# Side-chain substitutions in a minibinder against a Paenibacillus DUF4375 protein

A loop tryptophan stood out in the binding site of this target, a DUF4375 domain-containing protein from Paenibacillus. It shared the site with other aromatic residues, a histidine-glutamine pair and a stretch rich in glutamate.

Target sequence: MDNHEINTIPIHSFQITDVPWHRLTTPYGRGTELPQLISDGKYDDIANLIEHQGTLWQVTPWALLFLLRNIHARKVNDITLDELECYHAVIEALDMENAQADSQKSVESLTMLLDEKYLWPEDTDPEEDELEWEEEEARGYDPVAFWSYYDYSYRLLKRALPDFESMLQHSSDPDISDALLELVQELRKF

Starting binder, 64 residues in three helices: DEELEAELSFSFEALDASLRDSGSSSDETRRARSAFFSAFREFMDAGDSSVFKVFWKFMRRLRR

Co-folded model of the target and the binder:
């Protein structure tokens, strides 16, 4: 898929396979595994790939897009502690600044982060890929792109706040209620 | 900028040490992480393209 086709697709119609995950970074390499992990609900593994020690990565807003796409229609009985911890991991990264990513320093749309200049090469040779990670600057890490990972992750999570509040009101599981309350309280601080 | 890079390296070593020290409190680690990110942001804002290579190298060393 070339950049023209991706950039013209409305974001609400994006399918998870439209994202070139193998060309987006995680802390440990390419994001190739993320669509399967999201489909299978492997939230612990997802959390490890989208947040690392307060940093967010190229995959992060895209992972959140698909994790949160249908949040409005979900019932609290369908949410797990593992999933909530995934959102908490991102919120902790956002919290380290107390301020949100400045939207004036972000790209104009999430799909602009898929422009060729931000994407890793198609090369899938693992040995060559590892050498590039050690010897080359990671693509997509100019200041505007870097802040865009935070800004769009924040926008996605903040937009879900009313849904988390609704889940909290309907939760009868004390562990889920405690996790949702913490999540809601953190998001309200922003 | 040598001063910005030195500040980043110092804050990284503090964060790394905090993560490896089982006696560190969560507040100590959080402050170290915040200091590292603040130094990284300052270095990034200075426009030195080497910051992201250093960032990538450091983040691969840190514990989950």
């Amino acid at each position: 898929m070339d950049n023209h086709e991706i950039n013209t697709i409305p974001i609400h119609s994006f399918q998870i396979t439209d994202v070139p995950w193998h060309r987006l970074t995680t802390p440990y390499g390419r994001g190739t595994e993320l669509p399967q992990l999201i489909s299978d609900g492997k939230y612990d593994d997802i959390a490890n790939l989208i947040e690392h020690q307060g940093t967010l990565w190229q995959v992060t807003p895209w992972a959140l897009l698909f994790l949160l796409r249908n949040i409005h229609a979900r019932k609290v009985n369908d949410i797990t502690l593992d999933e909530l911890e995934c959102y908490h991991a991102v919120i902790e990264a956002l919290d380290m600044e107390n301020a949100q990513a400045d939207s004036q320093k972000s790209v104009e749309s999430l799909t602009m982060l898929l422009d060729e200049k931000y994407l890793w090469p198609e090369d899938t040779d693992p040995e060559e890929d590892e050498l590039e990670w050690e010897e080359e600057e990671a693509r997509g890490y100019d200041p505007v792109a870097f802040w865009s990972y935070y800004d769009y992750s924040y926008r996605l999570l903040k937009r879900a706040l009313p849904d988390f509040e609704s889940m909290l009101q309907h939760s009868s599981d004390p562990d889920i209620s405690d996790a949702l309350l913490e999540l809601v309280q953190e998001l309200r601080k922003f | 900028d040598e001063e910005l890079e030195a500040e980043l390296s110092f804050s990284f070593e503090a964060l790394d040490a905090s993560l490896r020290d089982s006696g560190s409190s969560s507040d100590e680690t959080r402050r170290a992480r915040s200091a590292f990110f603040s130094a990284f942001r300052e270095f990034m804002d200075a426009g030195d393209s080497s910051v992201f290579k250093v960032f990538w190298k450091f983040m691969r060393r840190l514990r989950r």

All structures and binding effects described here were computed, not measured. Each trial was made on the best design so far, called the parent, and compared with it.

## Trial 1: Leu19Phe and Phe37Gln

Consider Leu19Phe with Phe37Gln, which greatly worsened predicted binding. In the parent, Leu19 on helix 1 touched target Gln53, and Phe37 on helix 2 lay against target Met96 and Glu97. The variant could not be placed reliably. Crowding at 19 or loss of the ring at 37 could have been responsible.

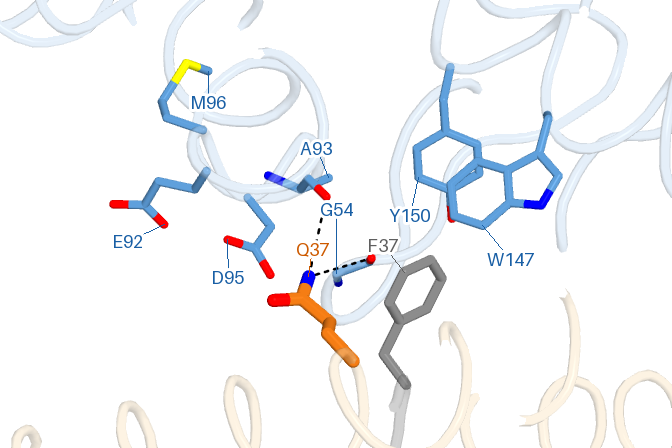
Phe37Gln near target Gly54, Met96 and Trp147, with the old side chain gray, the new one orange and target residues blue. The close-ups each come from a single predicted structure, whose polar contacts are dashed; the text goes by what most predictions agree on, which may be fewer bonds.

## Trial 2: Phe52Leu and Trp56Ile

Phe52Leu and Trp56Ile, both on helix 3, left the design a stronger predicted binder. Leu52 kept target Asp142, Pro143 and Phe146 but gave up Tyr141. Ile56 kept target Trp57 and Trp133 while adding Tyr141 and Phe146.

Elsewhere, binder Arg41 and Lys53 gained hydrogen bonds to the target backbone, and helix 2 lost some packing. Smaller aliphatic groups may have fitted better among the target's rings, though neither substitution was tested alone. Both were carried forward.

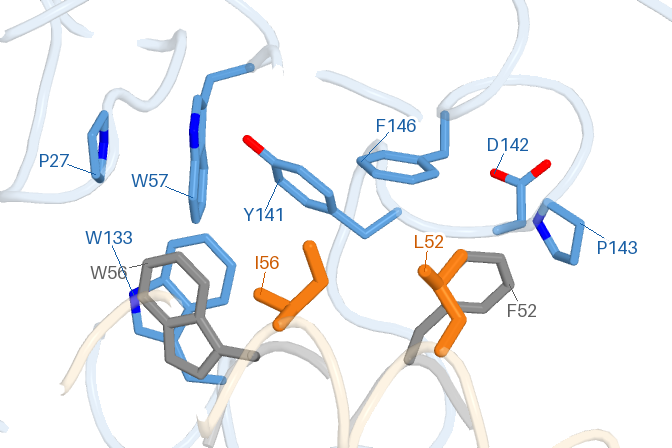
Phe52Leu and Trp56Ile among target Trp57, Trp133, Tyr141, Pro143 and Phe146.

## Trial 3: Ser49Pro

My guess from the predictions is that Ser49Pro left binding about unchanged. Ser49, early in helix 3, only grazed target Glu136, and proline made no lasting contact. Helices often tolerate proline near their start, which may explain the result. The parent was kept.

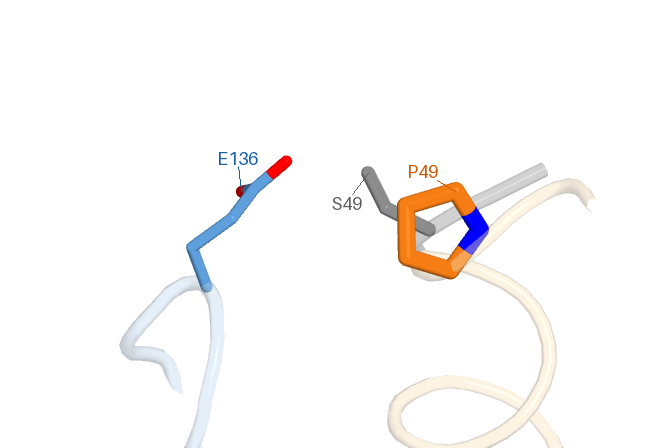
Ser49Pro beside target Glu136.

## Trial 4: Arg60Val and Arg63Tyr

Consider Arg60Val with Arg63Tyr, which sharply weakened modelled binding. Val60 on helix 3 still touched target Trp57 and Trp133 but lacked arginine's salt bridge to Glu130. In the binder's tail, the backbone hydrogen bond at 63 moved from target Gln53 to His52, while binder Met59 lost its own bond to that histidine. The missing salt bridge was a plausible cause, but so was this rearrangement.

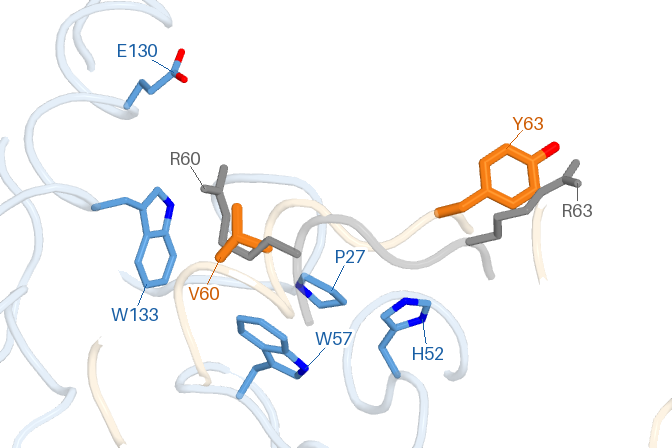
Arg60Val and Arg63Tyr with target His52, Trp57, Glu130 and Trp133.

## Trial 5: Arg41Met and Lys57Arg

Arg41Met and Lys57Arg left an about equally good predicted binder and were not kept. On helix 2, Met41 lost the hydrogen bond to target Met96's backbone, stayed against Gln100 and reached Trp147. On helix 3, Arg57 only brushed target Glu134, where lysine had formed a salt bridge. Either those polar contacts mattered little or the new packing offset them.

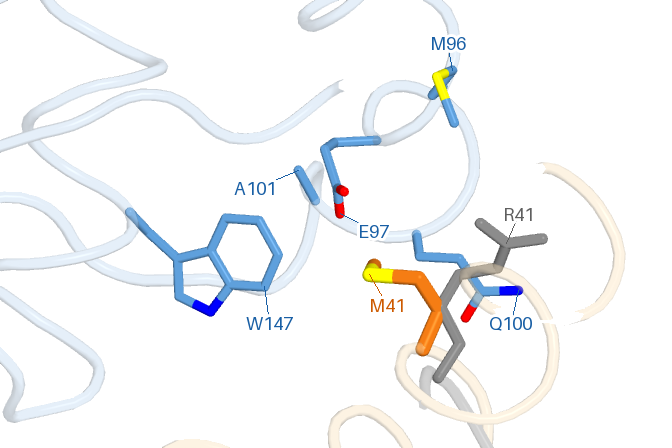
Arg41Met near target Met96, Gln100 and Trp147.

## Trial 6: Phe37Ser and Leu52Val

My reading of the predictions is that Phe37Ser with Leu52Val weakened binding severely. Phe37 had covered target Gly54, Met96 and Glu97, and Leu52 had met target Asp142, Pro143 and Phe146. No dependable bound arrangement emerged. Both substitutions removed nonpolar surface, probably leaving too little to fill the site.

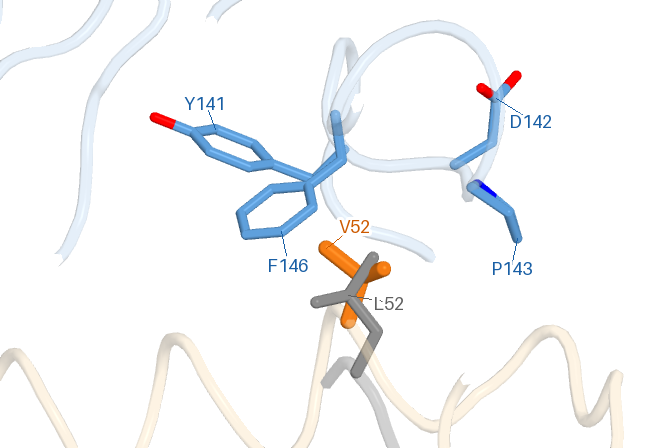
Leu52Val beside target Tyr141, Asp142, Pro143 and Phe146.

## Trial 7: Arg33Ile and Ser49Arg

Consider Arg33Ile with Ser49Arg, which made computed binding far worse and left the binder's placement uncertain. Arg33 on helix 2 had hydrogen-bonded to target Gln53 and rested against it and Met96. Isoleucine's side chain cannot make that bond. Since Ser49 had little contact, I suspect position 33, although a bulky arginine at 49 could also have interfered.

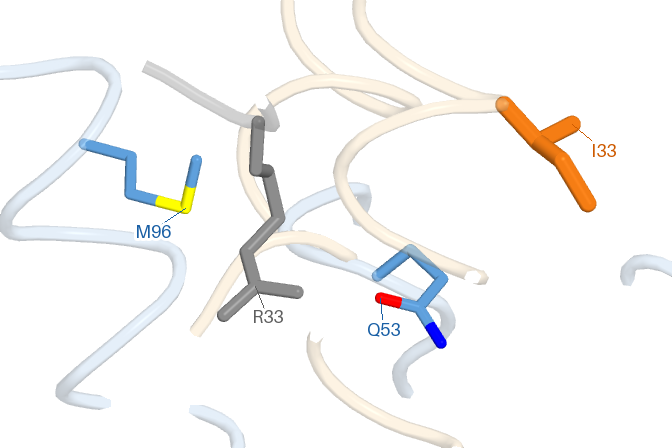
Arg33Ile, overlaid on the parent's pose, with target Gln53 and Met96.

## Trial 8: Ser50Thr

Ser50Thr left the design a weaker predicted binder. Both side chains merely skimmed target Glu136, so the contacts did not explain the loss. Threonine's branching close to the backbone may have suited helix 3 less well.

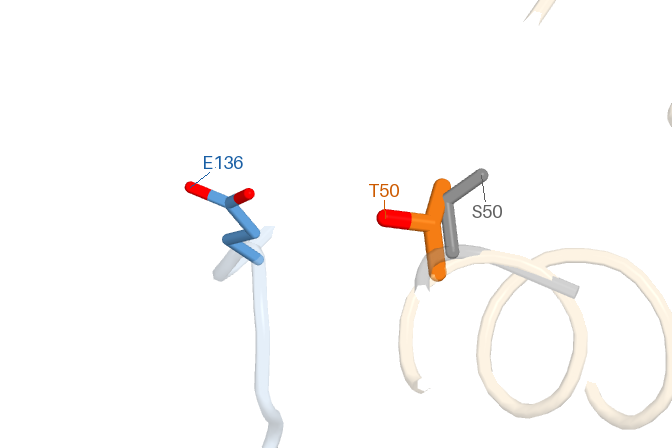
Ser50Thr next to target Glu136.

## Trial 9: Arg33Gln and Arg63Gln

My guess from the models is that Arg33Gln with Arg63Gln weakened binding greatly. Gln33 retained the hydrogen bond to target Gln53 and the contact with Met96, but no longer packed against Gln53. Binder Gln63 lost the backbone hydrogen bond to that same glutamine and only grazed target His52. Loosening both holds on one residue may have been the problem.

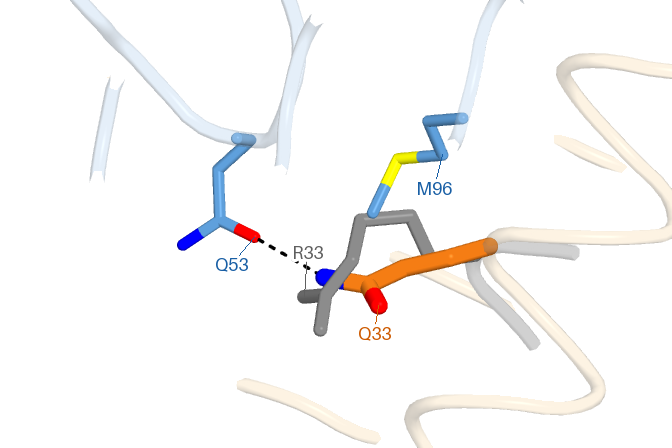
Arg33Gln with target Gln53 and Met96.

## Trial 10: Leu19Glu

Consider Leu19Glu, which on its own made predicted binding much worse. Leucine's packing against target Gln53 gave way to a hydrogen bond. A charged group pays to shed water at an interface, and the new bond probably did not cover that cost, particularly against such an acidic target.

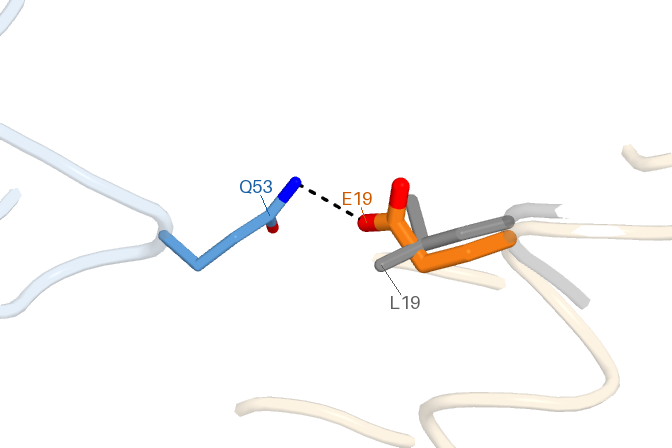
Leu19Glu beside target Gln53.

## Trial 11: Met59Ile

Met59Ile left the design a stronger predicted binder. This helix 3 position kept its backbone hydrogen bond to target His52 and its contacts with Thr55 and Trp57, while its packing shifted from Gln53 to His52. Binder Arg33 also stopped packing against target Gln53, so that contact was evidently dispensable here. The less flexible isoleucine may have fitted this loop more snugly. It joined the parent.

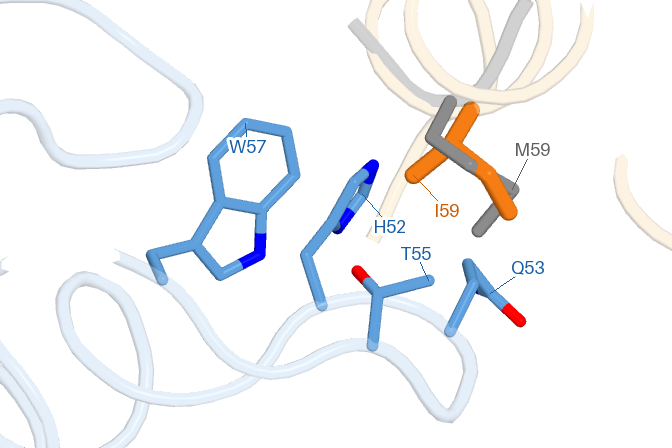
Met59Ile with target His52, Gln53, Thr55 and Trp57.

## Trial 12: Val54Thr and Lys57Arg

My reading is that Val54Thr with Lys57Arg left predicted binding much the same. Neither residue at 54, on helix 3, made steady contact, and Arg57 preserved lysine's salt bridge to target Glu134. The parent stayed.

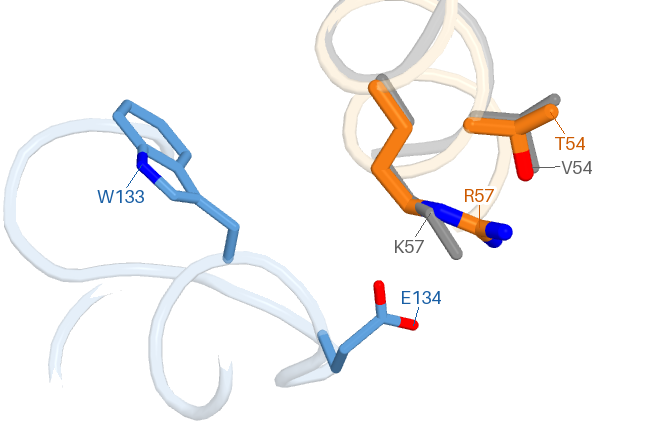
Val54Thr and Lys57Arg with target Trp133 and Glu134.

## Trial 13: Ser49Leu and Arg60Val

Consider Ser49Leu with Arg60Val, which cut modelled binding sharply. Leu49 settled against target Pro143, which serine had scarcely reached. Val60 touched target Pro27 and Trp57 but lost the Glu130 salt bridge, the hydrogen bond to Pro27's backbone and the Trp133 contact. Binder Lys53 also let go of target Glu134 and Glu135. Arg60Val, shared with trial 4, was the likelier cause, though it was not isolated.

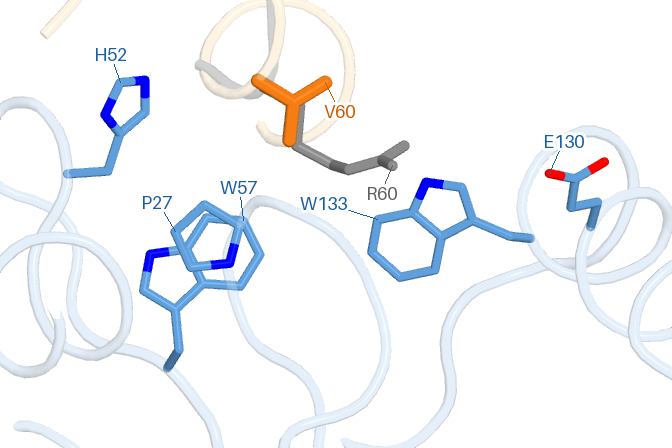
Arg60Val among target Pro27, Trp57, Glu130 and Trp133.

## Trial 14: Lys57Arg

Lys57Arg alone left an about equally good predicted binder and was not adopted. Both side chains lay against target Glu134 and formed a salt bridge with it, so either cation seemed adequate. Binder Lys53 traded its contacts with that glutamate for a salt bridge to target Glu136.

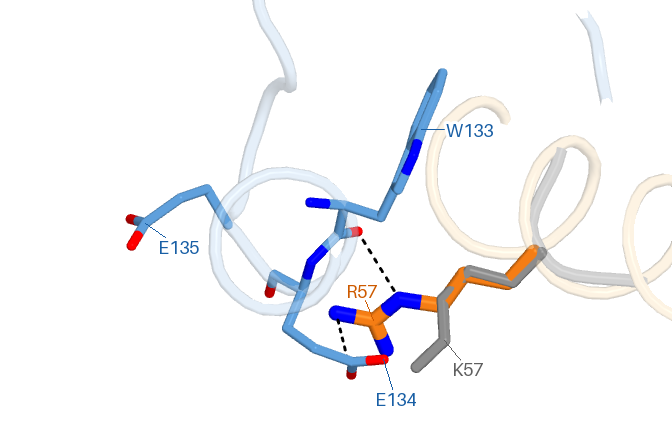
Lys57Arg near target Trp133, Glu134 and Glu135.

## Trial 15: Lys53Arg

My guess from the predictions is that Lys53Arg left binding essentially unchanged. Lys53 on helix 3 had run along target Glu134, Glu135 and Glu136, hydrogen-bonding to Glu134's backbone. Arginine touched only Glu136. Positive charge near this acidic stretch may have mattered more than exact contacts. Lysine stayed.

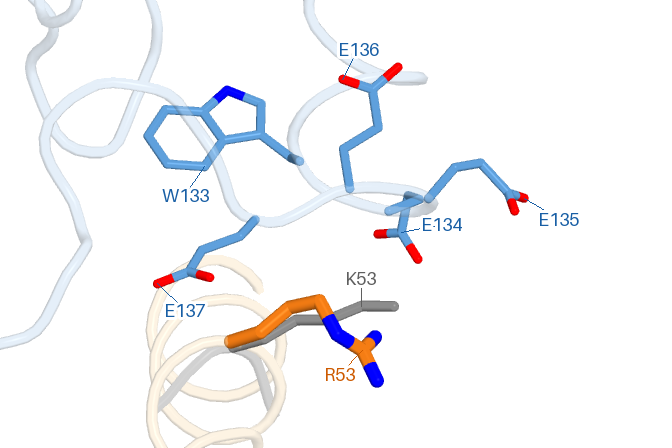
Lys53Arg alongside target Glu134, Glu135 and Glu136.

## Trial 16: Ser50His and Ile56Leu

Consider Ser50His with Ile56Leu, which worsened computed binding. His50 gained packing and a hydrogen bond with target Glu136. Leu56 held target Trp57 and Tyr141 but lost Trp133 and Phe146, and binder Leu52, Phe55 and Ile59 also shed packing. Leucine's different branching may have fitted the aromatic cluster less well, but position 50 had already proved sensitive on its own.

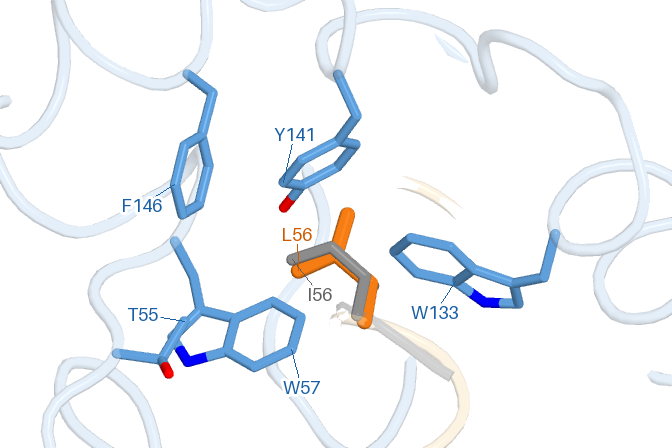
Ile56Leu among target Trp57, Trp133, Tyr141 and Phe146.

## Trial 17: Arg41Lys and Arg63Pro

Arg41Lys and Arg63Pro left a binder predicted to match the parent, which was retained. Lys41 stayed against target Gln100 without the bond to Met96, and Pro63 kept the backbone hydrogen bond to target Gln53. Position 63 therefore seemed to contribute mainly through its backbone, a contact that had shifted or vanished in the tyrosine and glutamine variants.

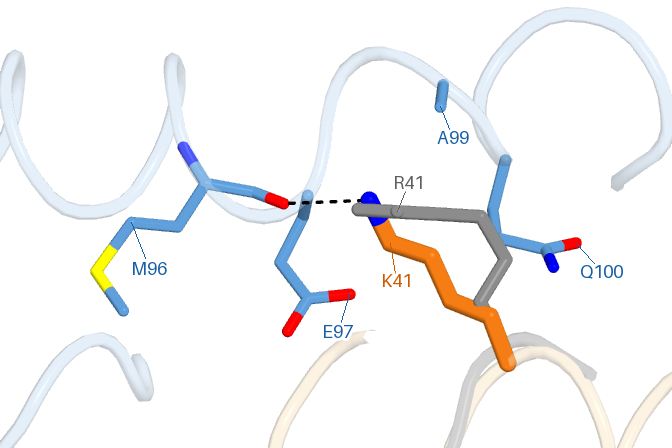
Arg41Lys near target Met96, Glu97 and Gln100.

## Trial 18: Arg60Leu and Leu62Tyr

My reading is that Arg60Leu with Leu62Tyr greatly weakened predicted binding, and the variant found no trustworthy position on the target. Leucine could not reproduce Arg60's polar bonds to target Glu130 and Pro27. In the tail, Leu62 had touched target Gln53 and made a backbone hydrogen bond to His52, which a larger tyrosine might have disturbed.

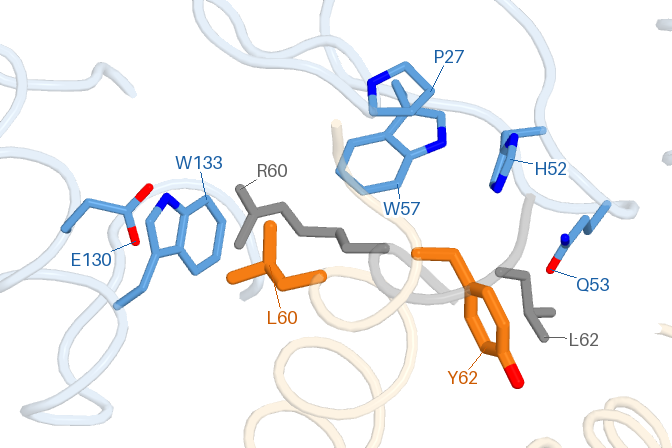
Arg60Leu and Leu62Tyr with target Pro27, His52, Gln53, Trp57 and Glu130.

## The final design

The best design combined Phe52Leu, Trp56Ile and Met59Ile. It was predicted to bind far better than the start, with a confidently modelled interface.

Final sequence: DEELEAELSFSFEALDASLRDSGSSSDETRRARSAFFSAFREFMDAGDSSVLKVFIKFIRRLRR

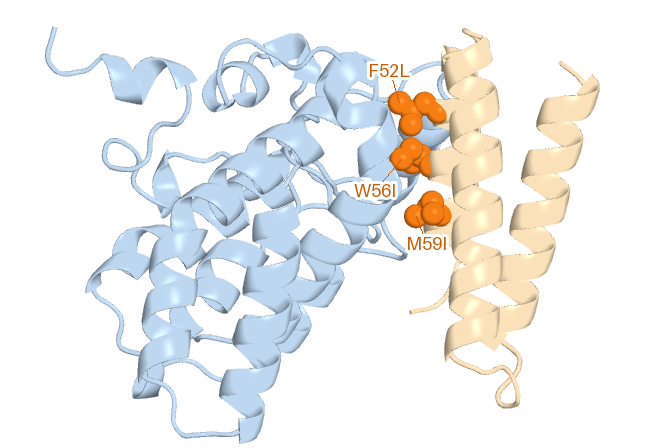
The final complex, with the target pale blue, the binder pale orange and the substituted side chains as orange spheres.

## What this target wants from a binder

The predictions favored aliphatic side chains along binder helix 3: leucine at 52 against target Pro143 and Phe146, isoleucine at 56 among target Trp57, Trp133, Tyr141 and Phe146, and isoleucine at 59 against target His52, Thr55 and Trp57.

Around that core, they favored keeping Arg60 for target Glu130, Phe37 for target Met96, and Leu19, Arg33 and the tail's backbone for target Gln53. The case for Arg33, Phe37, Arg60 and the tail rested on paired substitutions. Binder positions 41, 53, 54 and 57 tolerated the changes tried.

The predictions argued against a negative charge at 19, threonine at 50, small or polar replacements at 37, and purely hydrophobic side chains at 33 or 60. Variants that gained a hydrogen bond at a substituted position while giving up packing were predicted to bind worse.